# Fitting a Minibinder to a Bacterial Hydrolase Domain, Swap by Swap

The target is a 3-keto-disaccharide hydrolase domain-containing protein from Bacteria.

Target sequence: MPQGSKARSVEVATADKVGRTALSVTFNERTARGTPNIDYIDMPTFLELPIEFENGEISVDILGELRADAPDYARAFAGIAYRITETGFEAVYLRPLNGLRLEPHPPRSRRAVQYFSYPDWRFERLREQYPDGRYEAGADIRPGEWIELTLRIQDHHVAASVNGETVLEITKAKSPPSAGRIGLFVDIGTQAYFSNLRISS

Starting binder, the first parent sequence: SKVLKIVERLLNMFKKGQIVLDELILLLEEVIELAAEGASYKEIKNAVEDIIDDMFDGPGSSPARRRRRRRRQR

The two are predicted to dock like this:
Amino acid sequence: MPQGSKARSVEVATADKVGRTALSVTFNERTARGTPNIDYIDMPTFLELPIEFENGEISVDILGELRADAPDYARAFAGIAYRITETGFEAVYLRPLNGLRLEPHPPRSRRAVQYFSYPDWRFERLREQYPDGRYEAGADIRPGEWIELTLRIQDHHVAASVNGETVLEITKAKSPPSAGRIGLFVDIGTQAYFSNLRISS
Amino acid sequence: SKVLKIVERLLNMFKKGQIVLDELILLLEEVIELAAEGASYKEIKNAVEDIIDDMFDGPGSSPARRRRRRRRQR
Repeated sequence: MPQGSKARSVEVATADKVGRTALSVTFNERTARGTPNIDYIDMPTFLELPIEFENGEISVDILGELRADAPDYARAFAGIAYRITETGFEAVYLRPLNGLRLEPHPPRSRRAVQYFSYPDWRFERLREQYPDGRYEAGADIRPGEWIELTLRIQDHHVAASVNGETVLEITKAKSPPSAGRIGLFVDIGTQAYFSNLRISS
Repeated sequence: SKVLKIVERLLNMFKKGQIVLDELILLLEEVIELAAEGASYKEIKNAVEDIIDDMFDGPGSSPARRRRRRRRQR
């Protein structure tokens, strides 16, 4: 585990995956069980890195796949959390099982990449208030492959590129632009691998 | 019948604790209603998956968190 990092509801290990040495990040055993009133997962689920960030570029290679115990609805959720503070964070994550390589039906074909702001602007509220889907997008991806995710962030503007193609561009991000930490984000049912993290401010 | 495969999938999700009883009932009612209207297997499958995605497509998707949220939103 990287020096100065903090595991939030996740377990972390070094692993060799598809030709790379990578960080393995997945739910820890307690979080994966989803036990009511003990493992309530409204808490963040990421590896928090000791890196301050407000504006700039974050790039990382992500390989997401389903755990053996993944629930039926899991989509290999993995991404980048940023501007992490005590009160919240922003994130962009991938849903590789919604990737265009798998020929999903609409609206799933437009839902492979998602922006959200924790806690007040999760995917449900964003979809409800912005039914044109402006905070999510399709992407030509699939699970089990290395995917480059790049975020270019300036104040309230967020652009997400997947394998070098910009697929999501947000002009009204939902949090005040403030400095905070970066995290390697996962959600339920995902075994994720991260490599080649690059940050510029 | 292919529609029965959808019902088996939903029952399996419930048995595994991935959805709670209220959610199972909602999903089964949708299957029954669409089948009665003459919807195809693919139409029923897609409708069921859309409801599942509305419920679980991101952070906070555990049945425990979902159950508590539904009560507060009612």

Every structure and every binding outcome below was inferred by computation; none was measured.

## 1. G17K + N46Y

The first variant placed a lysine at loop position 17 and a tyrosine at position 46 in helix 3. It scores above the parent sequence and replaced it. Asn46 had packed against the target's His105, and Tyr46 kept that contact. The larger aromatic ring probably offers His105 more surface. Neither Gly17 nor Lys17 held a steady contact with the target, but the swaps came together, so their shares can't be separated.

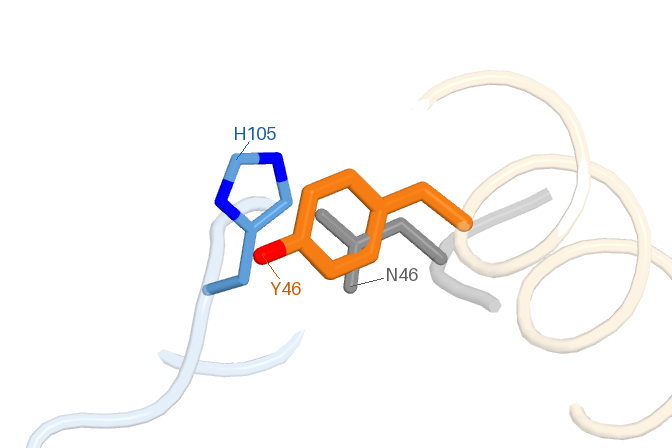
Close-up of N46Y beside target His105, with the old side chain in gray, the new one in orange and the target's residues in blue. In every panel, a dashed line is a polar contact in that particular model; a bond that most other predictions lack is treated as absent in the text.

## 2. M55Q + G58N

This variant changed Met55, near the end of helix 3, and Gly58, in the loop that follows. By the model, it is far less likely to bind than the parent sequence, which stayed in place. Met55 had lightly touched the target's Phe123 and Glu124, while Gly58 had lain close to Phe77, Tyr93, Phe123 and Asp187. The model could not place the variant reliably, so its new contacts can't be read. One likely problem is size: glycine has no side chain, and asparagine needs room at a spot with target residues all around.

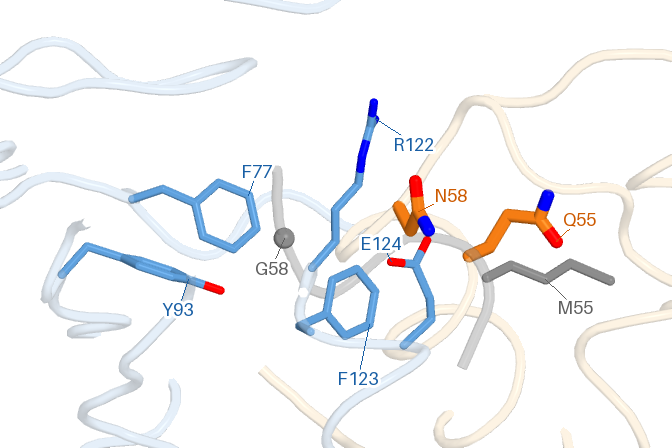
Close-up of G58N and M55Q, with the variant laid onto the earlier pose, near target Phe77, Tyr93, Arg122, Phe123 and Glu124.

## 3. Q18K + D57W

Here loop residue Gln18 became lysine and Asp57, just past helix 3, became tryptophan. The variant is expected to reduce affinity severely, and the parent sequence was kept. Asp57 had formed salt bridges with the target's Arg95 and Arg127, and its backbone had hydrogen-bonded to Arg95. Gln18 had packed on Pro71, with its side chain hydrogen-bonded to the backbone of Asp72. No dependable pose emerged for the variant. Tryptophan carries no negative charge to pair with the two arginines, which may explain much of the loss, though Q18K could have contributed.

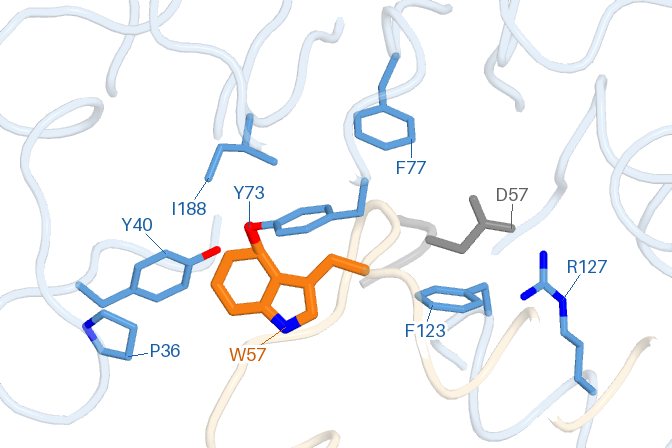
Close-up of D57W with target Pro36, Tyr40, Tyr73, Phe77, Phe123, Arg127 and Ile188.

## 4. Q18E + S62T

Position 18 changed again, this time to glutamate, alongside a serine-to-threonine swap at loop position 62. This variant outperforms the parent sequence in silico and took its place. Glu18 kept both contacts of Gln18: packing on the target's Pro71 and a side-chain hydrogen bond to the backbone of Asp72. Neither Ser62 nor Thr62 made a steady contact. The listed contacts therefore don't explain the gain, and it can't be assigned to either swap.

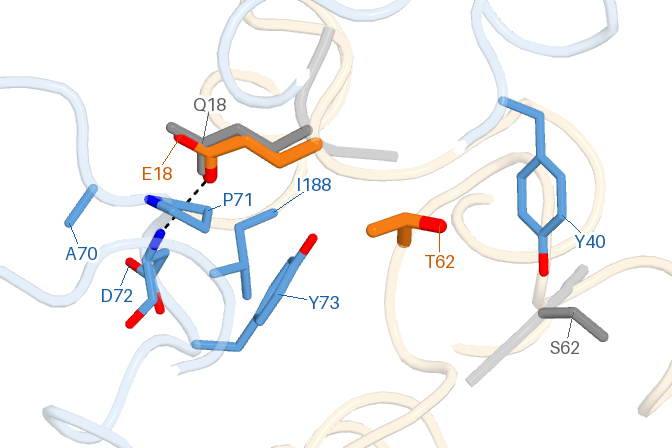
Close-up of Q18E and S62T with target Tyr40, Ala70, Pro71, Asp72, Tyr73 and Ile188.

## 5. M13K + P59R

This variant put positive charges at Met13, in helix 1, and Pro59, in the loop after helix 3. It is predicted to weaken binding greatly, so the parent sequence stayed. Met13 had packed on the target's Asp72. Pro59 had nestled among Met43, Tyr93, Phe116 and Phe185, a largely hydrophobic and aromatic group. The variant's pose was too uncertain to show what replaced those contacts. A long, charged arginine is probably a poor substitute for compact, nonpolar proline there, although the effect of M13K was not isolated.

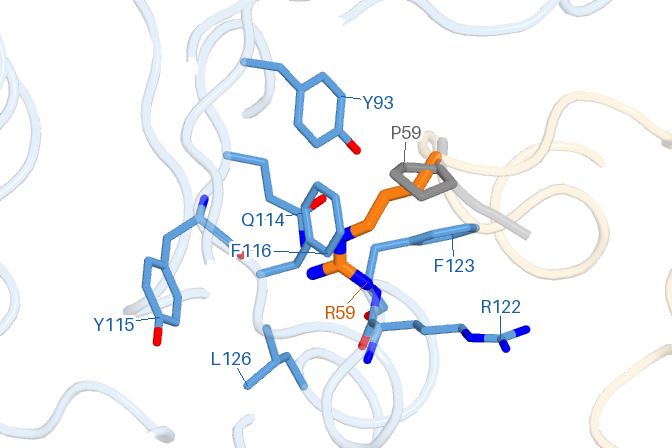
Close-up of P59R, with the variant laid onto the earlier pose, near target Tyr93, Gln114, Tyr115, Phe116, Arg122, Phe123 and Leu126.

## 6. Y46N + R65S

Tyr46 went back to asparagine, and Arg65, in helix 4, became serine. The variant scores far below the parent sequence, which was retained. Asn46 still packed on the target's His105. Arg65 had only grazed Asp42 and Arg122, and the shorter Ser65 reached nothing steadily. Elsewhere, binder Asp53 gained a salt bridge with Arg75, but Glu49 lost its packing on Arg108 and the backbone of Asp57 lost its hydrogen bond to Tyr93. Serine may simply be too short to be useful at position 65, but the two swaps remain entangled.

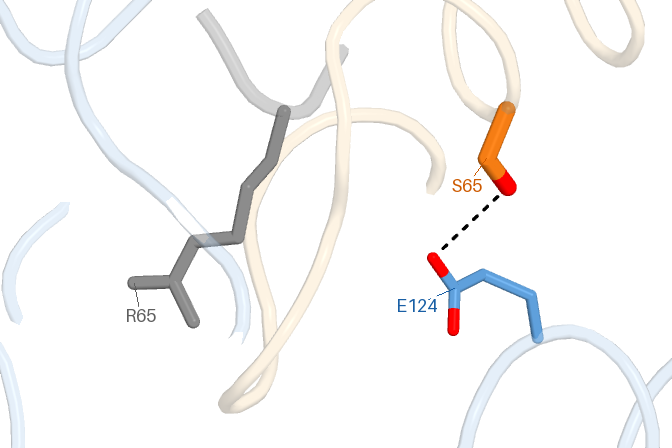
Close-up of R65S near target Glu124, with the old binder laid onto the new pose.

## 7. D57Q + R71Q

Both swaps introduced glutamine, one at Asp57 and one at Arg71 in helix 4. The model puts this variant well behind the parent sequence, and nothing was carried forward. Asp57 had again made salt bridges with the target's Arg95 and Arg127, while Arg71 had no steady contact to lose. The variant's own pose was unreliable. Glutamine is polar but uncharged, so it cannot replace those salt bridges. That is a plausible reason for the drop, and it fits D57W as well.

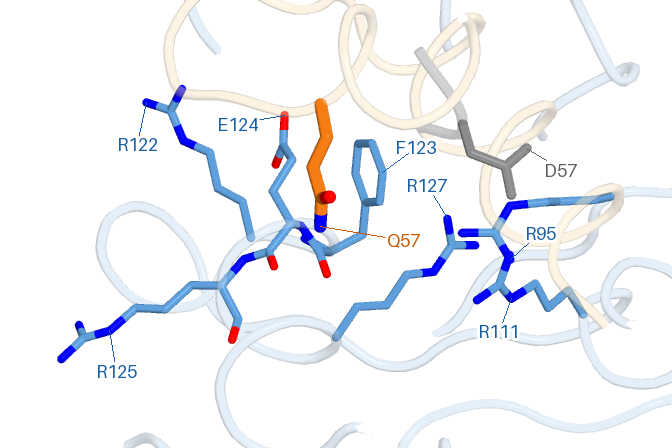
Close-up of D57Q, with the variant laid onto the earlier pose, near target Arg95, Arg111, Arg122, Phe123, Glu124, Arg125 and Arg127.

## 8. Y46E + E49A

Two positions on helix 3 changed: Tyr46 to glutamate and Glu49 to alanine. This variant is much less likely to bind, by the model, and the parent sequence held. Tyr46 had packed on the target's His105, and Glu49 had both packed on Arg108 and formed a salt bridge with it. The new arrangement could not be modelled with confidence. Alanine has no charge to offer Arg108, a likely part of the problem, but the loss of the tyrosine ring may matter too.

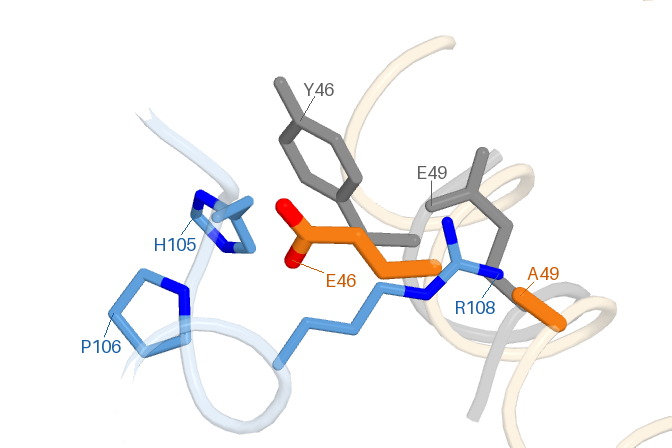
Close-up of E49A and Y46E, with the variant laid onto the earlier pose, near target His105, Pro106 and Arg108.

## 9. G58K + R68H

Gly58 became lysine, and Arg68 in helix 4 became histidine. The variant severely underperforms the parent sequence in silico and was dropped. Gly58 had made only light contact with the target's Phe77, Tyr93, Phe123 and Asp187. Arg68 had sat near Arg122, where like charges repel. Easing that repulsion might have been expected to help, yet any benefit was outweighed. Bulk at position 58 is again a reasonable suspect, though the uncertain pose prevents a firm reading.

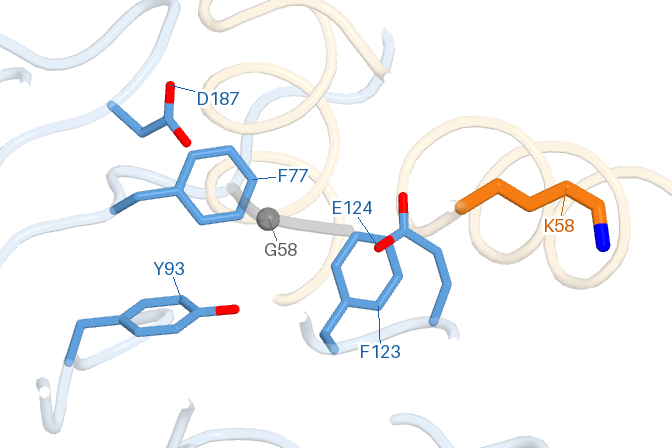
Close-up of G58K, with the variant laid onto the earlier pose, near target Phe77, Tyr93, Phe123, Glu124 and Asp187.

## 10. Y46N + R67A

Asparagine returned at position 46, this time with Arg67 of helix 4 changed to alanine. The variant is expected to reduce affinity, a clear loss but not among the most severe, and the parent sequence stayed. Asn46 kept its contact with the target's His105, and Ala67 gained packing on Pro36. Asp53 picked up a salt bridge with Arg75, and Asp57 a hydrogen bond to Asn98. Against that, Asp57 lost its packing on Phe123 and its backbone hydrogen bond to Tyr93. The smaller, nonaromatic Asn46 may fill the space by His105 less well, but the contacts don't settle the matter.

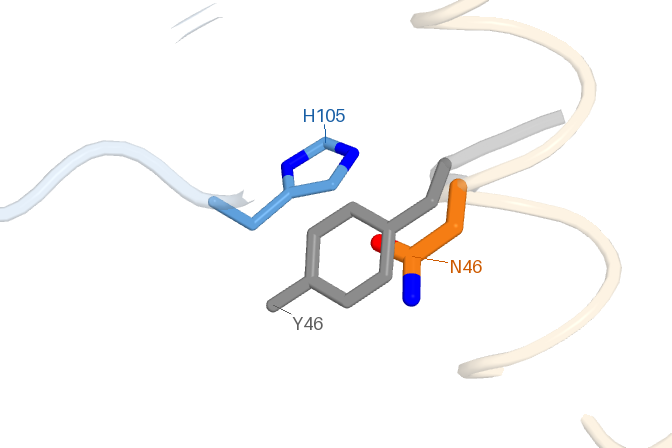
Close-up of Y46N beside target His105.

## 11. R9N + G58F

This variant paired an asparagine at Arg9, in helix 1, with a phenylalanine at Gly58. It is predicted to weaken binding by a wide margin, leaving the parent sequence unchanged. Arg9 had packed on the target's Asp72 and formed a salt bridge with it, while also lying near the like-charged Arg108. The model gave no trustworthy pose for the variant. Position 58 has now been tried with polar, charged and aromatic side chains. All are bigger than glycine, so size is the explanation that fits every case, though each came with a second swap.

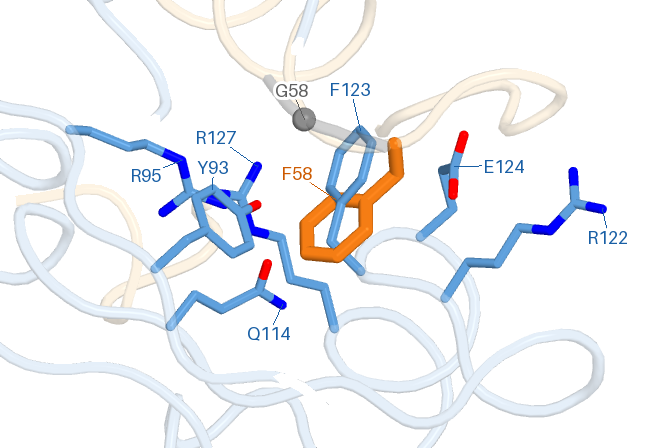
Close-up of G58F, with the variant laid onto the earlier pose, near target Tyr93, Arg95, Gln114, Arg122, Phe123, Glu124 and Arg127.

## 12. E18Q + Y46N

Both positions returned to their original residues, glutamine at 18 and asparagine at 46. The result falls far short of the parent sequence in the model's ranking, so Glu18 and Tyr46 remained. Gln18 still packed on the target's Pro71 and hydrogen-bonded through its side chain to the backbone of Asp72. Asn46, however, now only brushed His105, and Glu49 lost its packing on Arg108. New salt bridges from Asp53 to Arg75 and from Arg69 to Glu128 did not make up the difference. Weaker contact at His105 is a likely contributor.

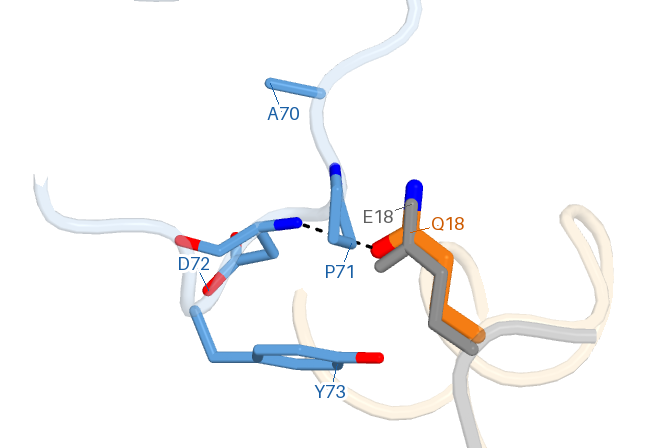
Close-up of E18Q with target Ala70, Pro71, Asp72 and Tyr73.

## 13. R9D + R68N

Arg9 became aspartate, and Arg68 became asparagine. The variant is far less likely to bind than the parent sequence, by the model, and was not adopted. Arg9 had held a salt bridge with the target's Asp72. An aspartate there would set negative charge against negative charge, which probably hurts. Arg68 had been near like-charged Arg122, so its removal is harder to blame, but the pose was too unsure to exclude it.

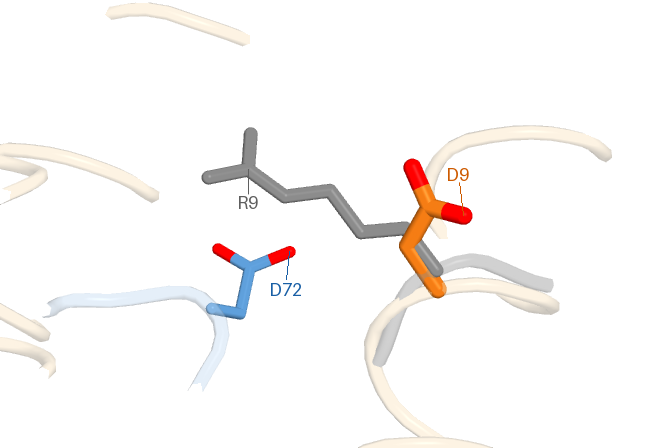
Close-up of R9D beside target Asp72, with the variant laid onto the earlier pose.

## 14. M13D + D53I

Met13 was swapped for aspartate, and Asp53 in helix 3 for isoleucine. Affinity is expected to drop sharply, and the parent sequence carried on. Asp53 had formed a salt bridge with the target's Arg108, and its backbone had hydrogen-bonded to Arg127. Met13 had packed on Asp72. The variant had no reliable pose. Isoleucine cannot form a salt bridge, a probable cost, while Asp13 would bring a second negative charge close to Asp72.

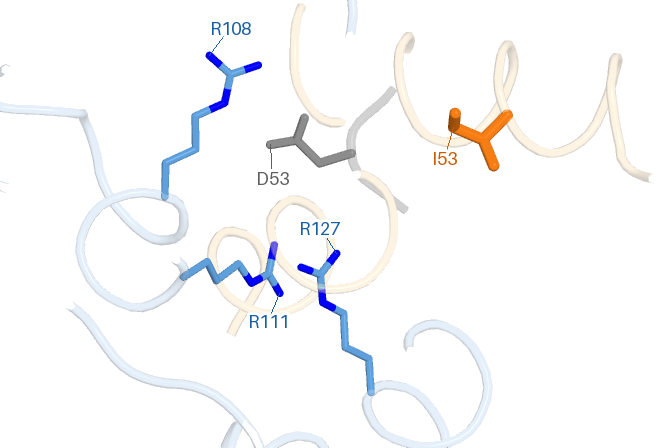
Close-up of D53I, with the variant laid onto the earlier pose, near target Arg108, Arg111 and Arg127.

## 15. R9N + Y46G

Asparagine was tried again at position 9, now with glycine at position 46. This variant scores far below the parent sequence, which was kept. The swaps put at risk Arg9's salt bridge with the target's Asp72 and Tyr46's packing on His105. Asparagine has no charge and glycine no side chain, so both contacts were probably weakened or lost, though the model could not show the new interface clearly.

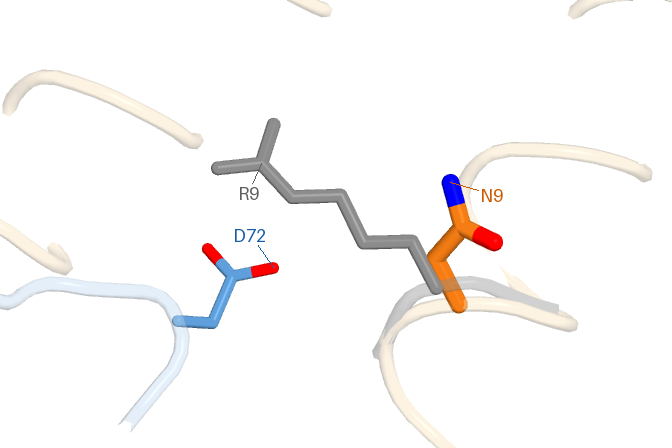
Close-up of R9N beside target Asp72, with the variant laid onto the earlier pose.

## 16. E18W + A64E

Tryptophan replaced Glu18, and glutamate replaced Ala64 in helix 4. The variant underperforms the parent sequence in silico, plainly but not drastically, and was set aside. Trp18 packed on the target's Pro71, Asp72 and Tyr73, a broader contact than before, but the side-chain hydrogen bond to the backbone of Asp72 was gone. Position 64 had no steady contact before or after. Asp53 gained a salt bridge with Arg75 but lost its backbone hydrogen bond to Arg127, and Glu49 no longer packed on Arg108. Added aromatic surface apparently did not offset these losses.

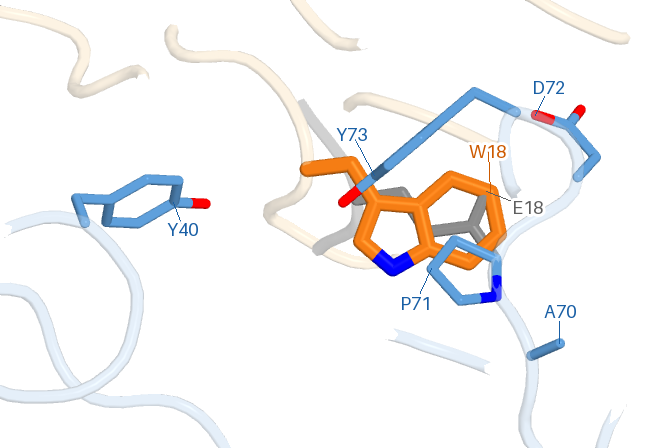
Close-up of E18W with target Tyr40, Ala70, Pro71, Asp72 and Tyr73.

## 17. V20L + R65Q

Val20, in the loop after helix 1, became leucine, and Arg65 became glutamine. The variant is predicted to strengthen binding and became the new parent sequence. Arg65 had only skimmed the target's Asp42 and Arg122. Gln65 packed on Tyr40, and its side chain hydrogen-bonded to the backbone of Ile41. Leu20 added a faint touch on Pro36. Asp53 gained a salt bridge with Arg75, while Glu49 lost its salt bridge with Arg108. Glutamine's length and polarity seem to suit position 65, where serine had found no steady contact, but V20L may share the credit.

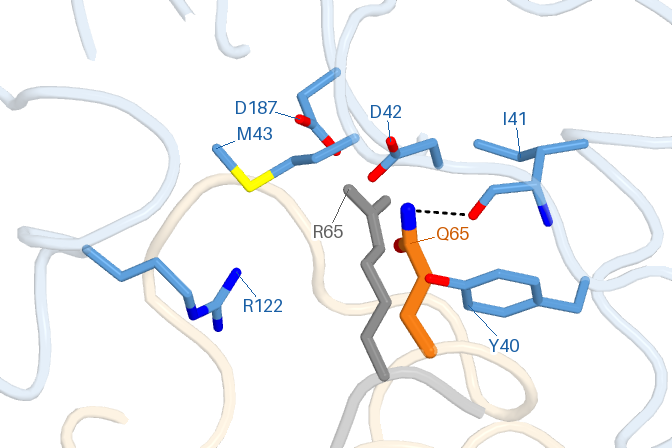
Close-up of R65Q with target Tyr40, Ile41, Asp42, Met43, Arg122 and Asp187.

## 18. E18N + P59K

Glu18 became asparagine, and Pro59 became lysine. The variant falls far below the parent sequence in predicted binding, so the parent sequence stood. Pro59 had packed on the target's Met43, Tyr93, Phe116, Phe185 and Asp187, with its backbone hydrogen-bonded to Arg122. No confident placement was found for the variant. As with arginine earlier, a charged side chain probably fits poorly among these mostly nonpolar neighbors, though E18N may also have done harm.

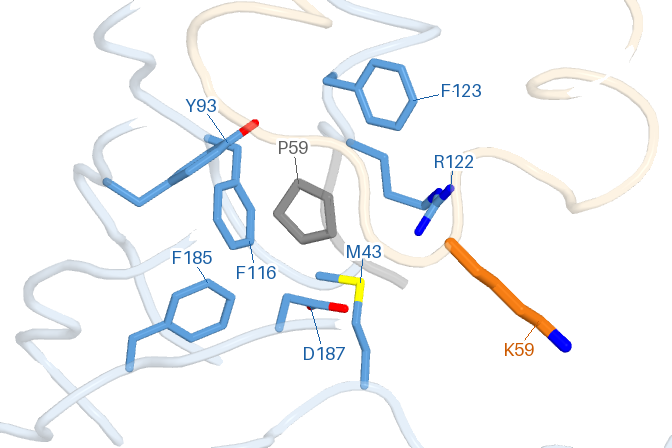
Close-up of P59K, with the variant laid onto the earlier pose, near target Met43, Tyr93, Phe116, Arg122, Phe123, Phe185 and Asp187.

## The best design

The overall best is the variant from V20L + R65Q, which also carries G17K, N46Y, Q18E and S62T. It is predicted to bind far better than the starting binder.

Final binder sequence: SKVLKIVERLLNMFKKKEILLDELILLLEEVIELAAEGASYKEIKYAVEDIIDDMFDGPGSTPAQRRRRRRRQR

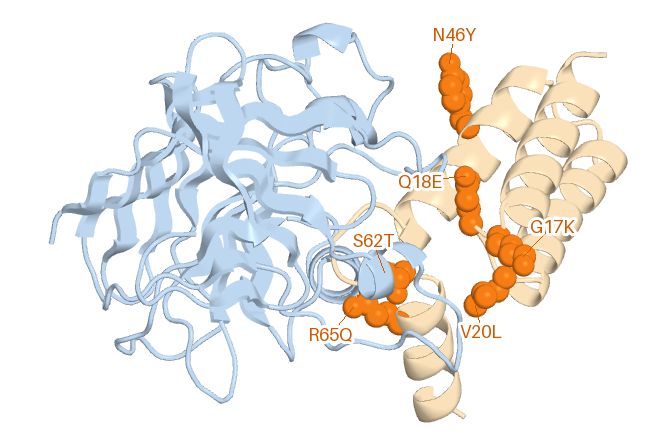
The whole final complex, with the target in pale blue, the binder in pale orange and the side chains that differ from the start as orange spheres.

## What this target wants from a binder

The predictions favor charges matched to the target's own. Binder Asp53 and Asp57 face an arginine-rich surface that includes Arg75, Arg95, Arg108 and Arg127, and every uncharged replacement tried there did far worse. Arg9 answers Asp72, and neither asparagine nor aspartate served in its place.

The loop after helix 3 appears to need a compact shape: glycine at 58 and nonpolar proline at 59, set among Tyr93, Phe116 and Phe185. Larger side chains at 58 and positive charges at 59 are best avoided. At 46, tyrosine beside His105 is favored over asparagine, glutamate and glycine. At 65, glutamine reaches Tyr40 and Ile41. At 18, glutamate is the best choice so far, for reasons the contacts don't reveal. Met13, beside Asp72, tolerated neither charge tried.

All of these lessons carry the same doubt. Every variant combined two swaps, so each position's part is inferred from recurring patterns, never from a swap tested alone.